# Side chain by side chain: a minibinder for a DUF5333 protein

The starting design is a 71-residue helical minibinder set against a largely helical site on a DUF5333 domain-containing protein from Methyloceanibacter.

Target: MRLEARHFGLWGLLVAGAGLMGTQADAAISLAVALKNYYAEYEIVQQCARRSQLTVEDVETAGTAMAAIEKYYFGRDDGLNKAHLKNQAIADKNYSFKILERSGESGFRPYCQMSLNELLRKATEVGTPASTQ

Starting binder: MAKSREEAEEELYSFLVSVAREVVETGNEDLIERKVREFKKRNPDLPSLAKSGRFMKFAIRLIIQELKKKQ

Backbone model:
């Protein structure tokens, strides 16, 4: 309980408090798990493009966002194992698509958009040097 | 203990359907957040993306839409 007054986690350290992801969840999640989750969103975007639910341009935009996110996480821990995390992310993506396929076909496109948007949101949060904006 | 991936997938799907049915029956969408939170606590070993609260809530709402179409 202890140090939550610092609510420093995602939010107290200028990490860009995303909406109250809940209590200490981000502080308890390792950097490796967090980065793996963003790799999984990127895998989803790529699969969505293969299914014609997103465009090649969307994949390129997501790739730029993913690169910024990657830089942020490796800047915190340069010992993260990129290849291992990407492999785990592929497995996570496959699992999510299996559930989604059973939940309703009309959900593919909204889910694809949700994954793209989450990458864009995080990239903005970590300070994408998007120029003069 | 170590369930197969297929068993874990089925358990998650069954949970999502059960929540969706309860929402359709009661009209109370507020229970989604609580039920998802409780399920995550009970199932800490699920793959992290699949157990994401955002994903589960999205899937539940999608199933609600599908159930309403079939009624």
């Amino acid at each position: 309980m202890r140090l939550e007054a610092r609510h420093f986690g995602l939010w107290g350290l200028l990490v860009a408090g995303a909406g109250l992801m809940g209590t200490q969840a981000d502080a308890a999640i390792s950097l490796a798990v967090a980065l793996k989750n963003y790799y999984a969103e990127y895998e989803i975007v790529q699969q969505c493009a293969r299914r014609s639910q997103l465009t090649v341009e969307d994949v390129e935009t997501a790739g730029t966002a993913m690169a910024a996110i990657e830089k942020y996480y490796f800047g915190r821990d340069d010992g993260l194992n990129k290849a291992h995390l990407k492999n785990q992310a592929i497995a996570d993506k496959n699992y999510s698509f299996k559930i989604l396929e059973r939940s309703g076909e009309s959900g593919f496109r909204p889910y694809c958009q949700m994954s793209l948007n989450e990458l864009l949101r995080k990239a903005t949060e970590v300070g994408t040097p998007a120029s003069t904006q | 203990m170590a369930k197969s991936r297929e068993e874990a997938e089925e358990e998650l799907y069954s949970f999502l359907v059960s929540v969706a049915r309860e929402v359709v029956e009661t009209g109370n969408e507020d229970l989604i957040e609580r039920k998802v939170r409780e399920f995550k606590k009970r199932n800490p070993d699920l793959p992290s993306l699949a157990k994401s609260g955002r994903f589960m809530k999205f899937a539940i709402r999608l199933i609600i839409q599908e159930l309403k179409k079939k009624q």

The binder's helix 1 lies along target Tyr95, Lys98, Ile99 and Arg102. A loop passes target Asp92, and helix 3 reaches from target Glu41 across Tyr111 to Ser103 and Gly104.

All structures and binding effects here are computed, not measured. Each variant is built on the best design so far, the incumbent, and substituted residues always belong to the binder.

## Leu49 to Asn

Leu49, in the loop, rests against target Asp92. With Asn there, predicted binding is equivalent to the incumbent's. Asn keeps that contact and hydrogen-bonds to target Asp92, Ser96 and Tyr111. The new bonds may only repay the cost of stripping water from an amide, and Leu stays.

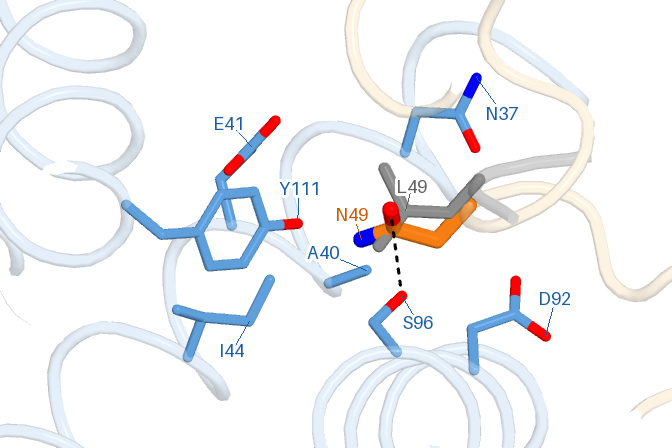
Leu49 to Asn near target Asp92, Ser96 and Tyr111, with the old side chain gray, the new one orange and the target's residues blue. The close-ups each come from a single predicted structure, whose polar contacts are dashed; some don't hold up in repeat predictions, and the text doesn't count them.

## Glu66 to Thr

Glu66, on helix 3, touches target Gly104. The substitution is predicted to be affinity-neutral. Thr hydrogen-bonds to the backbone of target Ser103 instead, apparently an even trade, so Glu remains.

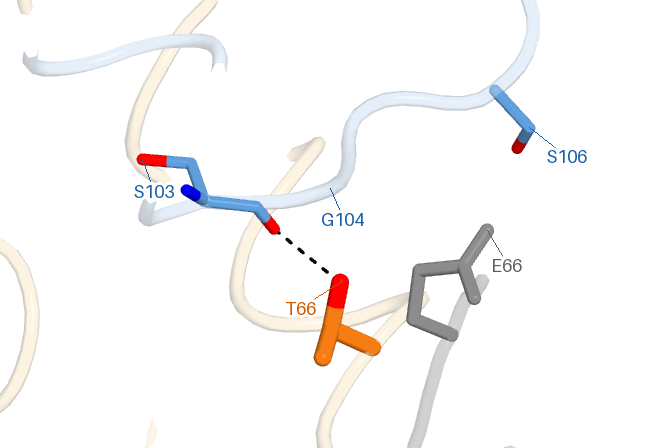
Glu66 to Thr beside target Ser103, Gly104 and Ser106.

## Phe55 to Ser

Phe55 sits against target Ser96, Ile99 and Tyr111. The model says Ser leaves the interface about as strong. Yet Ser only grazes Tyr111, and the contacts don't explain why losing the ring costs so little. Phe is kept.

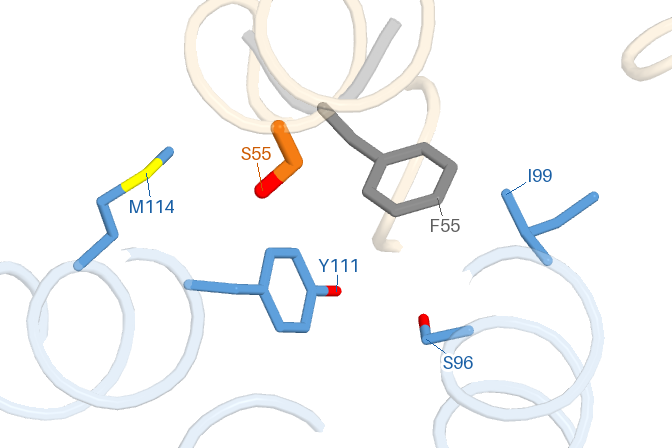
Phe55 to Ser among target Ser96, Ile99, Tyr111 and Met114.

## Leu49 to Phe

This variant puts a ring in place of the leucine beside target Asp92. Predicted affinity stays about where it was. Phe also reaches target Tyr95 and the binder shifts: its Glu9 gains a salt bridge to target Arg102, while its Phe58 loses target Met114. Gains and losses seem to cancel, and the incumbent stands.

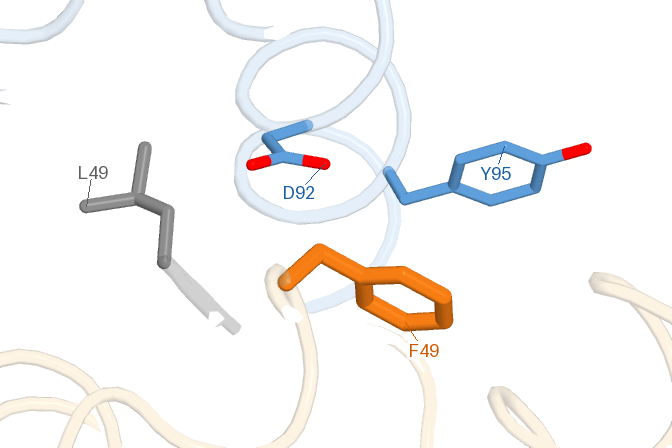
Leu49 to Phe by target Asp92 and Tyr95, with the old binder laid onto the new pose.

## Lys35 to Tyr, Leu49 to Pro and Ala59 to Val

Lys35, on helix 2, has no lasting target contact, Leu49 meets target Asp92, and Ala59 just brushes target Ser103. Predicted binding is far stronger than the incumbent's, and all three substitutions carry forward.

Pro49 touches target Ala40, Val59 reaches target Ile99, and Tyr35 stays off the interface. Proline may stiffen the loop while valine fills a hydrophobic gap, but this variant cannot divide the credit.

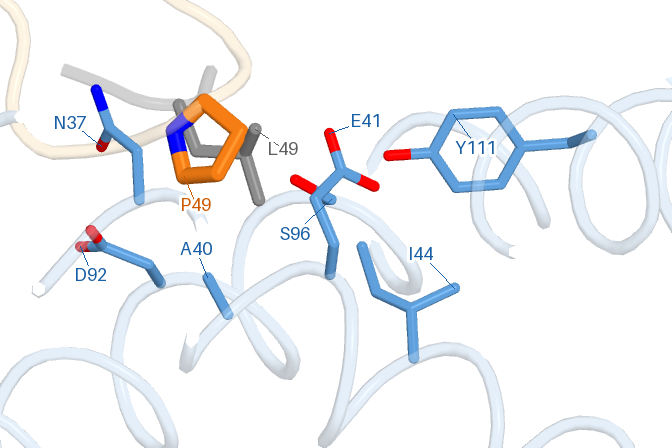
Leu49 to Pro near target Ala40, Ile44, Asp92 and Ser96.

## Tyr13 to Trp

Tyr13 lies against target Arg102 and hydrogen-bonds to its backbone. Trp comes out as affinity-reducing in the prediction. It spreads over target Ile99, Arg102 and Ser103 but loses the hydrogen bond, and helix 3 gives up contacts with target Ser103, Gly104 and Ser106. The larger ring probably crowds this corner, so Tyr stays.

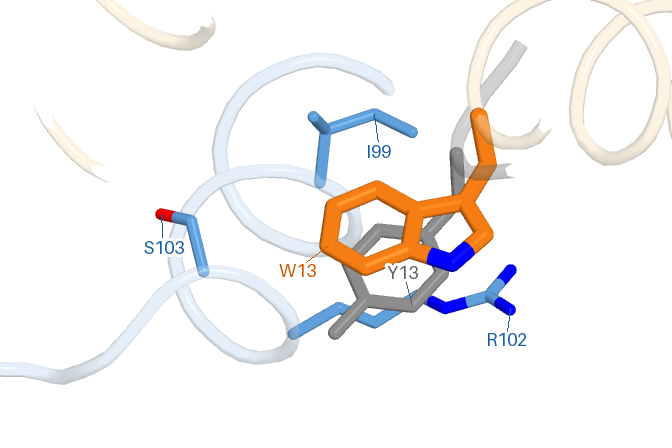
Tyr13 to Trp against target Ile99, Arg102 and Ser103.

## Glu10 to Leu, Tyr13 to Leu and Leu16 to Val

Glu10 forms a salt bridge with target Arg102, Tyr13 bonds to that arginine's backbone, and Leu16 skims target Ile99. The model says the trio greatly weakens the interface, and it cannot place the binder reliably. Removing both polar partners of Arg102 is a plausible cause, though no substitution is isolated. All three are dropped.

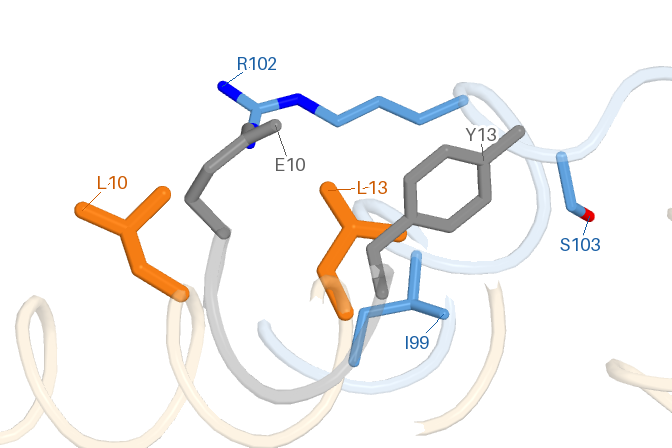
Tyr13 to Leu and Glu10 to Leu, with target Ile99, Arg102 and Ser103.

## Leu12 to Gln, Ser48 to Gln and Leu62 to Val

Leu12 contacts target Tyr95 and Ile99, Ser48 hovers by target Lys36, Asn37 and Asp92, and Leu62 covers target Ser103, Gly104 and Gly107. With these substitutions, predicted affinity rises, making this the new incumbent.

Gln12 hydrogen-bonds to Tyr95 while still touching Ile99, Gln48 settles against Asn37, and Val62 keeps Ser103 and Gly107. Binder Ala8 also gains contact with Tyr95. Any of these could contribute.

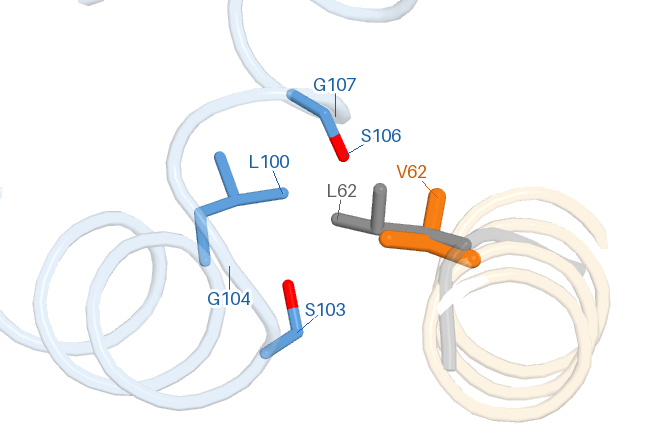
Leu62 to Val facing target Ser103, Gly104 and Gly107.

## Ala8 to Glu, Asp30 to Glu and Glu38 to Ser

Ala8 touches target Tyr95 and bonds to it through the binder's backbone, while Asp30 and Glu38 sit off the interface. Predicted binding matches the incumbent's, so none is adopted. Glu8 keeps the backbone bond, which needs no particular side chain, and the other two remain out of contact. The pose shifts, moving binder Pro47 toward target Val33 and Lys36, with no evident benefit.

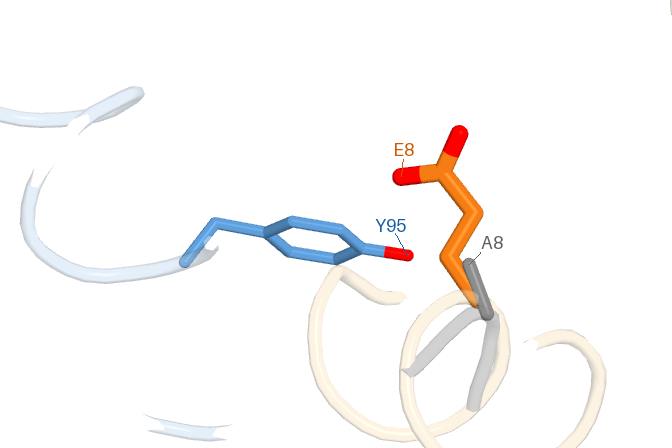
Ala8 to Glu next to target Tyr95.

## Arg61 to His

Arg61, on helix 3, has no persistent partner on the target. His is predicted to be affinity-enhancing and joins the incumbent. It makes no stable contact either, so the contacts leave this gain unexplained.

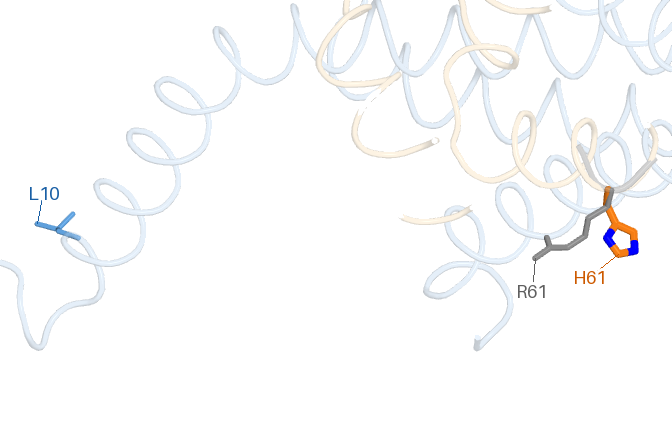
Arg61 to His, shown with target Leu10.

## Pro49 to Ile

In the incumbent, Pro49 touches target Ile44 and Ser96. The model says Ile weakens the interface. Ile meets target Ala40, Glu41 and Asp92 instead, and binder Arg5 loses a salt bridge to Asp92 as Ala8 and Glu9 loosen their hold on target Tyr95. Proline may set a loop shape that helps seat helix 1, and it stays.

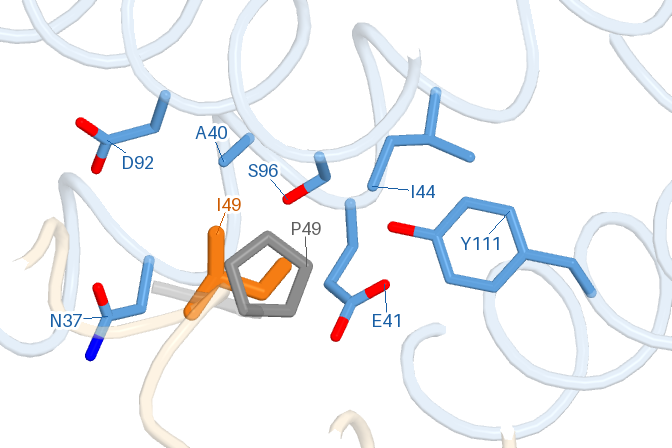
Pro49 to Ile near target Ala40, Glu41, Ile44, Asp92 and Ser96.

## Gln12 to Leu

Gln12 hydrogen-bonds to target Tyr95 and leans on Ile99. On restoring the original Leu, predicted affinity falls. Leu touches both residues but cannot make the bond, and binder Arg5 loses its salt bridge while Ala8 leaves Tyr95. This isolates a benefit of Gln12, which is retained, and suggests its amide helps position helix 1.

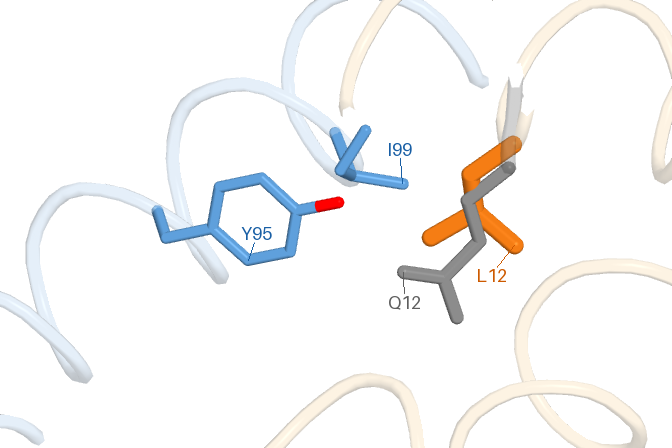
Gln12 to Leu beside target Tyr95 and Ile99.

## Gln48 to Ile

Gln48 lies against target Asn37. Ile gives weaker predicted binding than the incumbent. It makes only glancing contact with target Asp92, the pose shifts, and binder Arg5 and Ala8 come away from target Tyr95. A branched hydrophobe seems a poor match for these polar surroundings, so Gln remains.

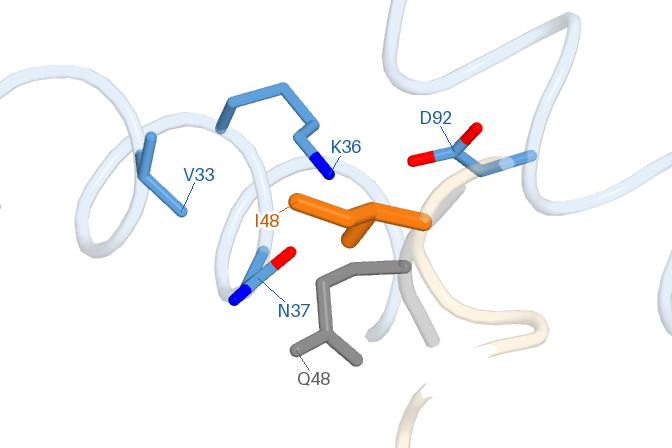
Gln48 to Ile near target Lys36, Asn37 and Asp92, with the old binder laid onto the new pose.

## Phe55 to Tyr

Phe55 now contacts target Ser96, Ile99, Leu100 and Tyr111. Adding a hydroxyl is affinity-neutral by prediction. Tyr bonds to the backbone of Ser96, but binder Ala50 loses its own bond to that residue and contact with Leu100 disappears. It looks like an exchange with no net gain, and Phe stays.

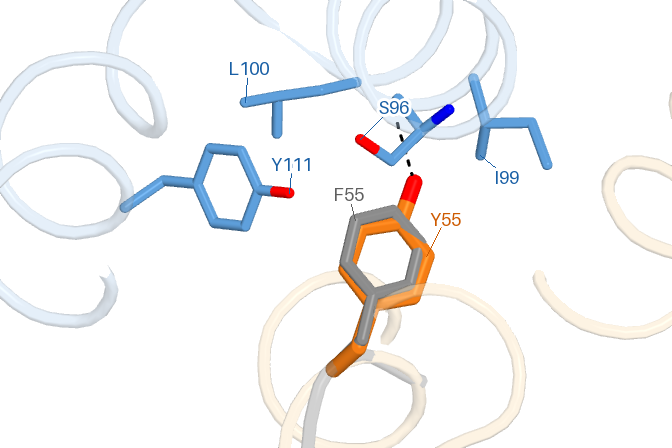
Phe55 to Tyr among target Ser96, Ile99, Leu100 and Tyr111.

## Val62 to Ala

Val62 faces target Ser103 and Gly107. The model says Ala strengthens the interface, and it enters the incumbent. Ala keeps only the Ser103 contact, so added contact cannot be the reason. A small side chain may fit more easily against the target's backbone, and alanine also suits a helix better than valine does.

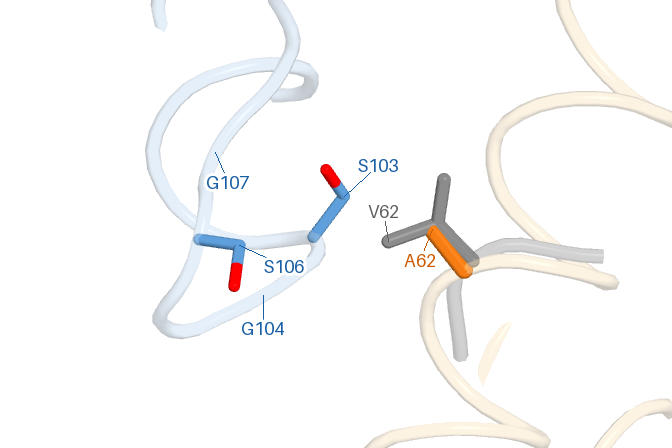
Val62 to Ala opposite target Ser103, Gly104 and Gly107.

## Glu9 to Ala, Pro49 to Gln and Phe58 to Leu

Glu9 runs along target Tyr95, Lys98 and Ile99, Pro49 touches target Ser96, and Phe58 nestles among target Leu100, Phe108, Pro110, Tyr111 and Met114. With all three replaced, predicted affinity falls, and the incumbent holds.

Ala9 lacks Glu9's backbone bond to Tyr95, Gln49 bonds to the backbone of target Asn37, and Leu58 loses Leu100, Phe108 and Met114. Binder Arg54 also loses its salt bridge to target Glu41. Poorer hydrophobic filling and an altered loop are both plausible causes.

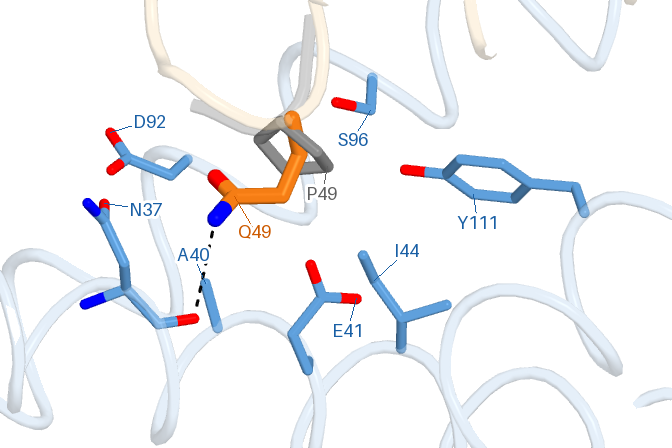
Pro49 to Gln near target Asn37, Ala40, Ile44 and Ser96.

## The overall best design

The best design is the Val62 to Ala variant: MAKSREEAEEEQYSFLVSVAREVVETGNEDLIERYVREFKKRNPDLPQPAKSGRFMKFVIHAIIQELKKKQ

It differs from the start by Gln12, Tyr35, Gln48, Pro49, Val59, His61 and Ala62. Its predicted binding is far stronger, and its interface is modelled with confidence.

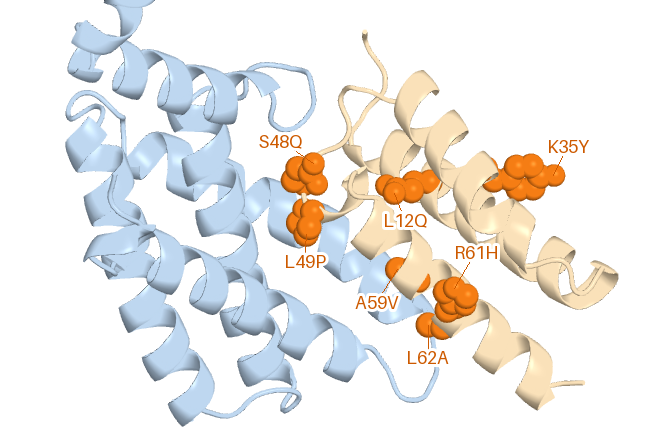
The final complex, with the target pale blue, the binder pale orange and the side chains that differ from the start as orange spheres.

## What this target wants

Along helix 1, the predictions favor polar partners: Gln12 for target Tyr95, Glu10 and Tyr13 for target Arg102, and Arg5 for target Asp92, though Glu10 and Arg5 were never tested alone. In the loop, they favor Gln48 and Pro49 over isoleucine at either position.

On helix 3, the favored design puts Phe58 in the target's hydrophobic patch around Leu100 and Tyr111, Val59 against target Ile99, and Arg54 opposite target Glu41, none of them tested alone. Position 62 does best small, and His61 is preferred to Arg for unclear reasons. Position 55 tolerates Ser or Tyr despite its central location.

The predictions argue against Trp at 13, Leu at 12, and replacing the polar partners of target Arg102 with hydrophobes. An extra hydrogen bond is not enough in itself, since those from Asn49, Thr66 and Tyr55 bring no predicted gain.